# Fitting a minibinder to phosphoserine phosphatase

How do you hold on to a surface where charged side chains lie among tyrosine rings, prolines and aliphatic groups? Covering nonpolar surface releases water, but covering a charge is costly unless a partner is supplied. That is the problem at this site on a phosphoserine phosphatase from Cyanobacteriota.

Here is the target: MKRIIFCDFDGTITVSETFVAVLKRFAPQLSAQLIPEMYARRLTLRAGVRQILESIPSACYPEILEFTRKEPIRPGFTELLDFLEVKKVPLVVVSGGLRGMVEVVLGELVPRIHAIHAVDVDTKGEYLHPNSEFEGGTELVAKVEVMEKYPADEKIVIGDSLTDLNIALATPIVFARDRLAYYLEENQKPYIPWQDFLDVRDYLAQLWNSV

And here is the starting helical minibinder: SEIERLEKLIKRLEEEIAKYRKMMKELIDKAYPGESPETQKELYIGFRYGEPFSEAMASKSGDAYRLYQVAEKLKVLWRDLAIAEIKLAAAKAQ

Structure prediction before any mutation:
């Protein structure tokens, strides 16, 4: 049985919502204006995030990376990777945040990730210019489109927020926390609650009859 | 049959979830009266899945402790429902 995991980054692998923190730190006025509109779904994530990023000077990019470098990784992630390597199950990181941020936080763990899908930034102009291979619909990274590029018999989603809702609804096995869990309940979609990645590892071991 | 057993289990779990969701909403309304619907939604999410919030509330006994207990029960019920649904799908595919 071929299995694959799609794992969100911000608020899932990182303990806190790191990309939101970056937007608020480097574009505080525009973030205060637009983030509530995106949460209320009066403004798409695609439009709102692009607008905020394009207001940030390119010269800030190294500072953004240093701001995120200290973000703690949620406990058990390395142990989950150890377990998945034994089971030969790839883990794909899918993030609506910046690729540079994902890579800086993961550090030496990057080679253990099967693929990272995130927003790229061009820093050659005066302001950041985001781009993404999987930009579509309302999102800078359309996670369902990313998932469709990876054929497998069993697909698993791990997430925490509204940005994970579409991929979670399209996937039979979902680990959800925070707002994602609430939205899945509203959609009558069963999910497995989790606190840290030791929980995820232990549940997958049980589901896969790894006794 | 295993399919019939799982279908009955799912139905029972759905009924239990509905009961505890109602109980939790009533407890939040009583403990935090006059809060906006959005604030009550954030409190519900915090009691269900917010580690620092749940720990702080558990240390305070009374209404907060009762909310924490209901939230923990809901976590178990949703987990059991998810496992039962996965098993039912597997049994139907055989």

The binder has 94 residues, so higher numbers belong to the target, and lower ones are the binder's unless I say otherwise. Every structure and every verdict on binding comes from prediction, not measurement. In each round, a script makes changes to the best design so far, and only improvements carry forward.

## The third helix and the target's strands

We begin with A89->S and A90->K in the binder's third helix, where neither alanine has a steady target contact. The predicted effect on binding is strongly favorable, and both changes stay. S89 still has no steady partner, while K90 forms a salt bridge with the target's E154. That charge pair is the likely reason, though the two changes are never separated.

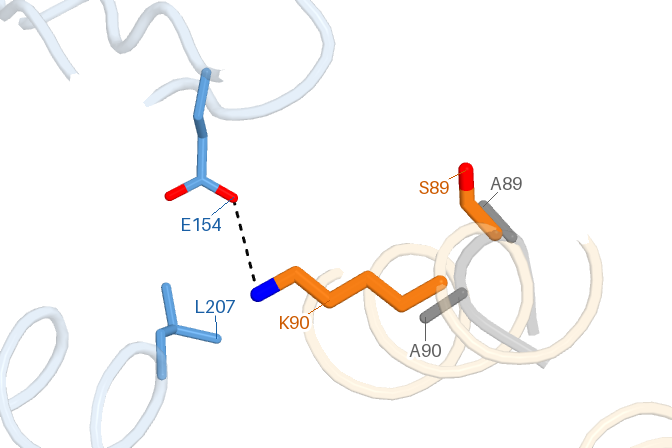
A90->K and A89->S near target E154 and L207, with old side chains in gray, new ones in orange and target residues in blue. Each close-up shows one of several predicted models, with close polar atoms joined by dashes; the description keeps to bonds found in a majority of the models.

Next, K90->R replaces the lysine that pairs with E154. This makes for a worse predicted binder, so lysine stays. Arginine keeps the bridge, but distant contacts shift, and W78 loses its hydrogen bond to E185. The local contacts do not explain the result.

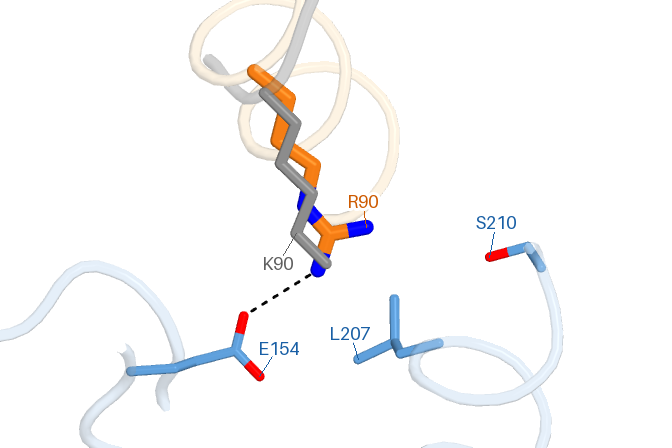
K90->R with target E154, L207 and S210.

A turn away, I86->V shortens a side chain resting against the target's I173 and L207. The binder is now expected to grip more loosely than the best design so far, and we keep isoleucine. Valine reaches only I173, which suggests that the extra carbon helps span this hydrophobic patch.

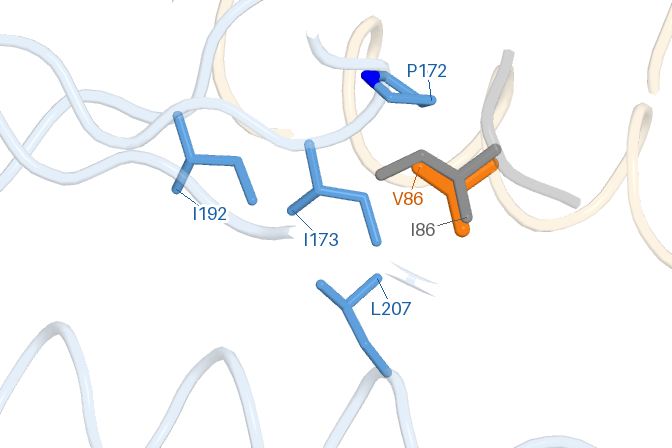
I86->V with target P172, I173, I192 and L207.

## The loop and its flanking helices

In the loop after the second helix, Y49->K removes a ring lying against R177, D178 and A181. The change is predicted to benefit binding, and it carries forward. Lysine touches only D178, without a salt bridge. Perhaps the bulky ring sits awkwardly here, but the contacts alone do not explain the gain.

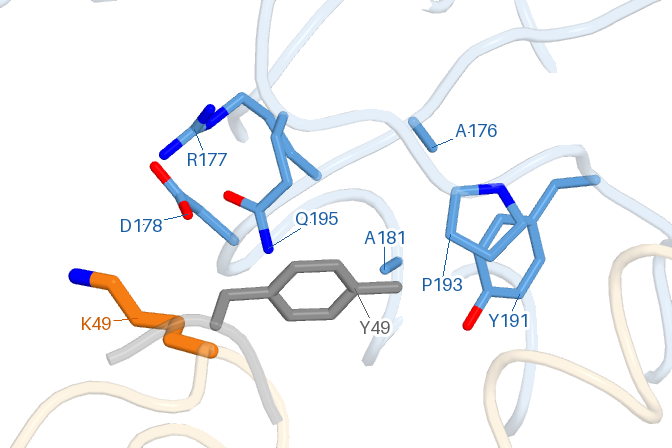
Y49->K with target residues including R177, D178, A181 and Y191.

Now take E42->Y and I45->E in the second helix. E42 pairs with the target's R179, and I45 leans on R179 and Y182. The computed verdict on binding is strongly unfavorable, and both are discarded. Y42 finds no steady partner, and E45 retains only Y182. Breaking a charge pair and pressing a carboxylate against a ring could each be costly.

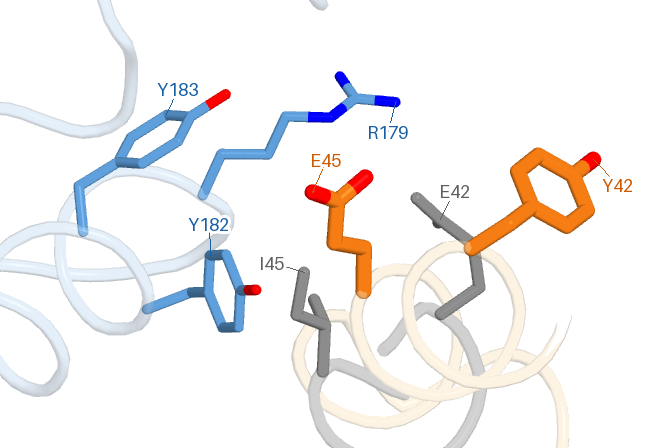
I45->E and E42->Y with target R179, Y182 and Y183.

K41->Y and K75->F put rings on the second and third helices. K41 touches Y182 and Y183, hydrogen-bonds to the latter and sits near the like-charged R179, while K75 rests on P193. The pair makes for a worse binder in the model, so both lysines remain. Y41 keeps only Y182, and F75 stays on P193. K49 gains a salt bridge to D178, but I45 loses Y182, possibly because the new tyrosine competes for it.

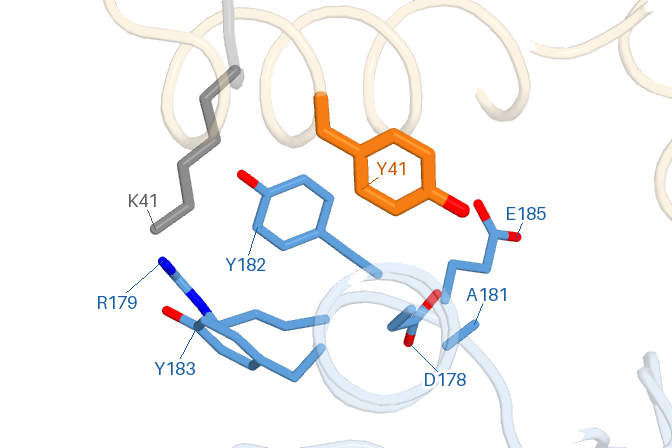
K41->Y with target residues including R179, Y182 and Y183.

W78->V comes with I86->V, both in the third helix. W78 hydrogen-bonds to E185 and spreads over E185, Q188, P190 and Y191, while I86 spans I173 and L207. The predicted grip is far looser, and neither is kept. V78 reaches just Y191 and P193, and V86 just L207. Losing the broad indole probably matters, although I86->V has already scored poorly alone.

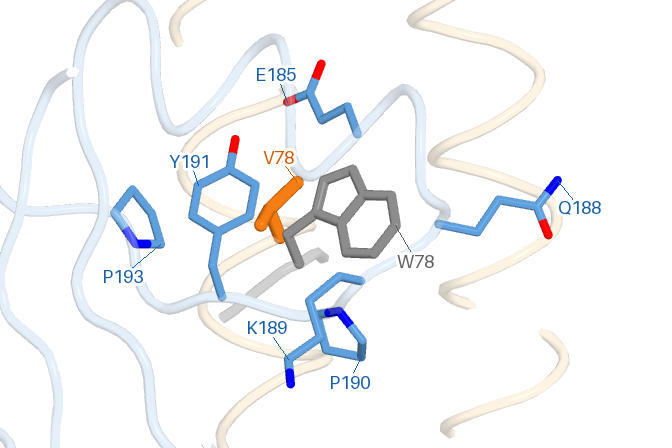
W78->V with target residues including E185, P190, Y191 and P193.

## Around the target's helix at Y182 and E185

Consider R48->Y in the loop with K73->R in the third helix. R48 makes a salt bridge to E185 and a hydrogen bond to Y191, while K73 has no steady target contact. Together they are predicted to be neutral for binding, and they are not adopted. Y48 lies along D178, A181 and E185 and hydrogen-bonds to E185, while R73 stays unengaged. New packing may offset the lost charge pair.

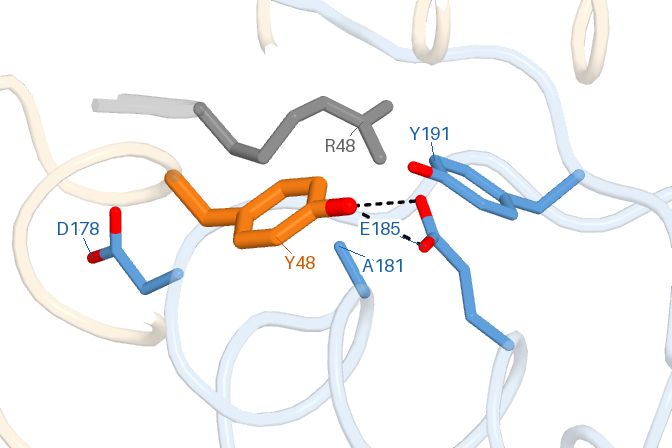
R48->Y with target D178, A181, E185 and Y191.

Y44->A and V76->A alter the second and third helices. Y44 touches Y182 and hydrogen-bonds to E185, while V76 has no lasting target contact. For predicted binding the call is neutral, so the design stands. A44 still meets Y182, and A76 remains uninvolved. R48 settles against Y182 and E185, perhaps compensating for the missing ring.

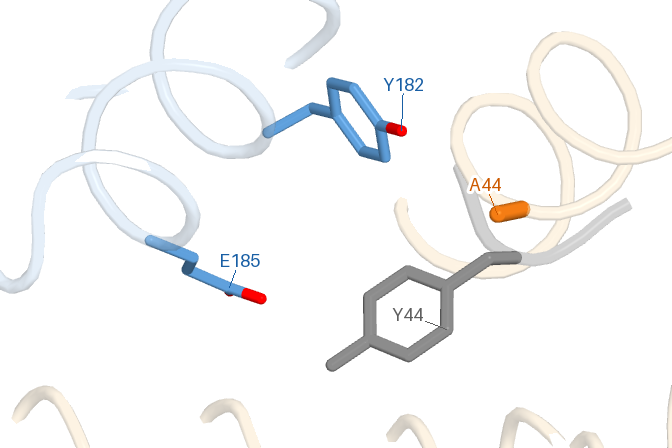
Y44->A with target Y182 and E185.

Next come E42->Q, at the partner of R179, and L81->M, at a third-helix contact with P190. They make for a worse predicted binder and are dropped. Methionine keeps P190, but glutamine only grazes R179. I suspect the lost charge, as with tyrosine at 42, though neither round isolates that position.

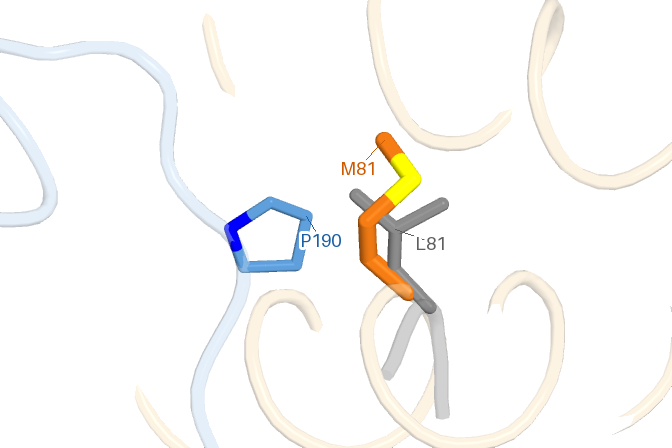
L81->M with target P190.

K41->E reverses the charge beside R179, Y182 and Y183, while Y44->V replaces the ring that meets Y182 and E185. The modelled grip is about as tight as before, and neither change is retained. Both new residues touch Y182. The binder's E41 pairs with the target's R41, and the binder's E38 with the target's R42. Those gains may be balanced by the loss of hydrogen bonds to E185 from positions 44 and 78.

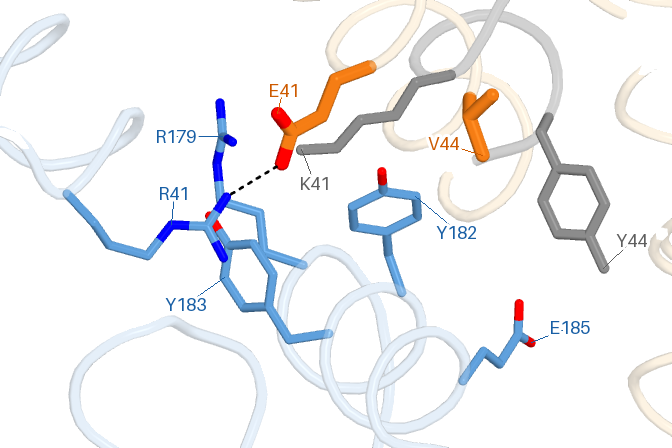
K41->E and Y44->V with target R41, R179, Y182, Y183 and E185.

On the first helix, R21->K changes a salt-bridge partner of E185. This is predicted to be neutral for binding, and arginine stays. Lysine pairs with E186 instead, so one neighboring acid seems to serve about as well as the other.

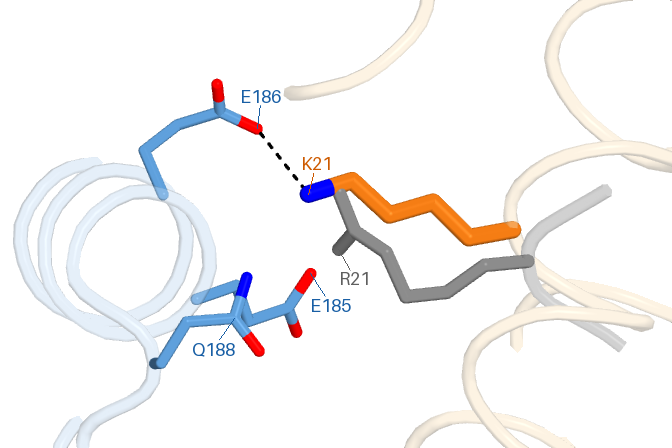
R21->K with target E185, E186 and Q188.

## The connecting loop and the target's prolines

S59->A changes a loop residue with no steady hold on the target. The computed effect on binding is neutral, and serine remains. Alanine makes no steady contact either, which probably explains the indifference.

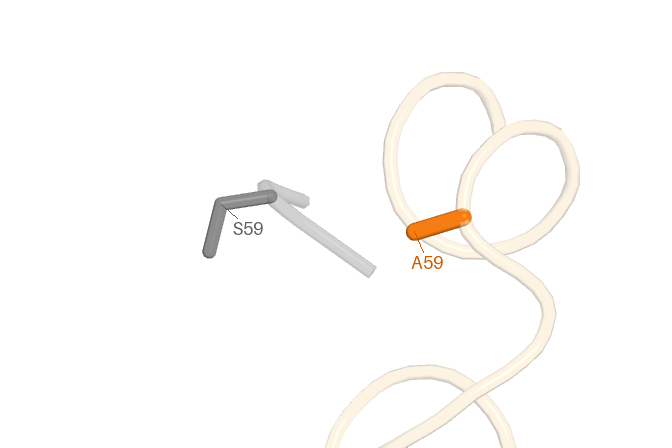
S59->A, with the old binder laid onto the new pose and no target residue near enough to draw.

In the third helix, R79->W accompanies I86->V. R79 lies against P193 and Y203 and hydrogen-bonds to Y203, while I86 covers I173 and L207. The result is a far worse predicted binder, and we keep neither. W79 retains only P193, and V86 merely brushes Y203 and L207. L81 and A82 both lose P190, suggesting that this stretch of helix no longer seats as well.

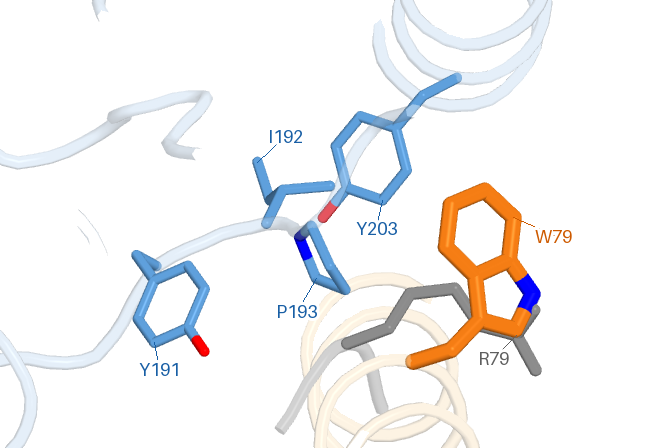
R79->W with target Y191, I192, P193 and Y203.

Now K49->P replaces the loop's contact with D178, and L81->F replaces a leucine resting on P190. The binder is expected to grip more tightly than the best design so far, and both carry forward. P49 makes a backbone-to-backbone hydrogen bond with D178 and nestles against A181 and P193. G50 gains a backbone hydrogen bond to Q195, and F81 stays on P190. Proline may hold the loop in a suitable shape, though phenylalanine could share the credit.

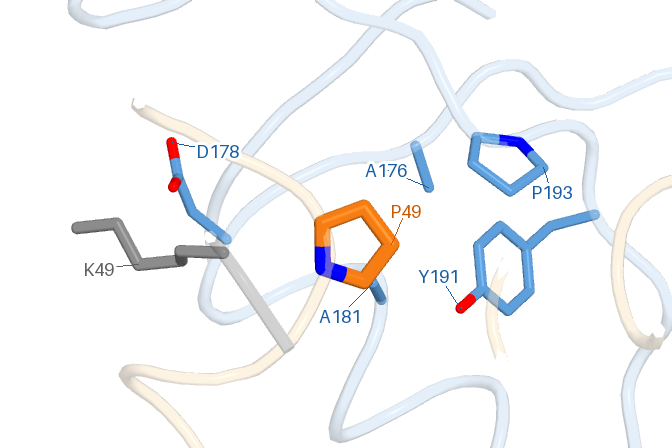
K49->P with target A176, D178, A181, Y191 and P193.

R48->Y is then paired with E85->M in the third helix. R48 now touches Y182, pairs with E185 and hydrogen-bonds to Y191, while E85 rests on P190. The changes are predicted to be detrimental to binding and are set aside. Y48 touches and hydrogen-bonds to E185, and M85 keeps P190. However, P49 loses its D178 bond and P193 contact, and E51 loses a salt bridge to the target's R74. Since tyrosine at 48 belongs to a neutral pair earlier, it may suit the proline loop less well, or methionine may carry the cost.

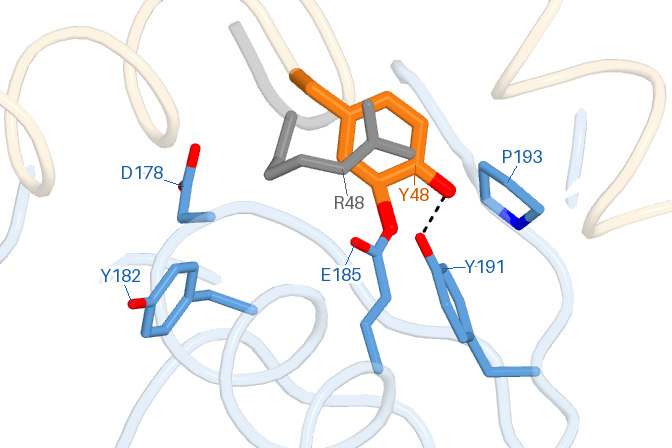
R48->Y with target D178, Y182, E185, Y191 and P193.

## The interface as a whole

The best design overall carries Y49->P, L81->F, A89->S and A90->K, and its predicted binding is far better than that of the starting design.

Here is its sequence: SEIERLEKLIKRLEEEIAKYRKMMKELIDKAYPGESPETQKELYIGFRPGEPFSEAMASKSGDAYRLYQVAEKLKVLWRDFAIAEIKLSKAKAQ

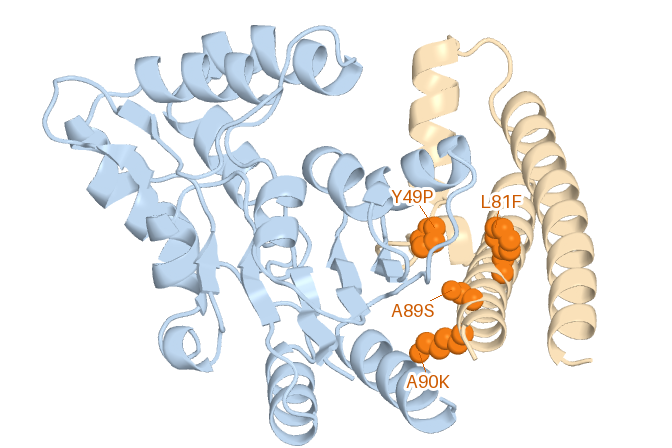
The final complex, with the target in pale blue, the binder in pale orange and side chains that differ from the start as orange spheres.

So what does this target want? The predictions favor a third helix with well-fitted packing: a broad tryptophan at 78 over E185, P190 and Y191, arginine at 79 against P193 and Y203, and isoleucine at 86 spanning I173 and L207. F81, A82 and E85 cover P190.

Around that packing, they favor complementary charges: lysine rather than arginine at 90 for E154, glutamate at 42 for R179, and arginine at 48 for E185. They also favor a nonpolar residue at 45 and a loop, here with proline at 49, whose backbone can meet the target. Several of these preferences rest on paired changes and remain inferences.

Positions 21, 44 and 59 tolerate the replacements tried. What the predictions discourage is shortening I86, along with combinations that shrink W78, put tryptophan at 79, remove the acid at 42, or place aromatic rings at both 41 and 75.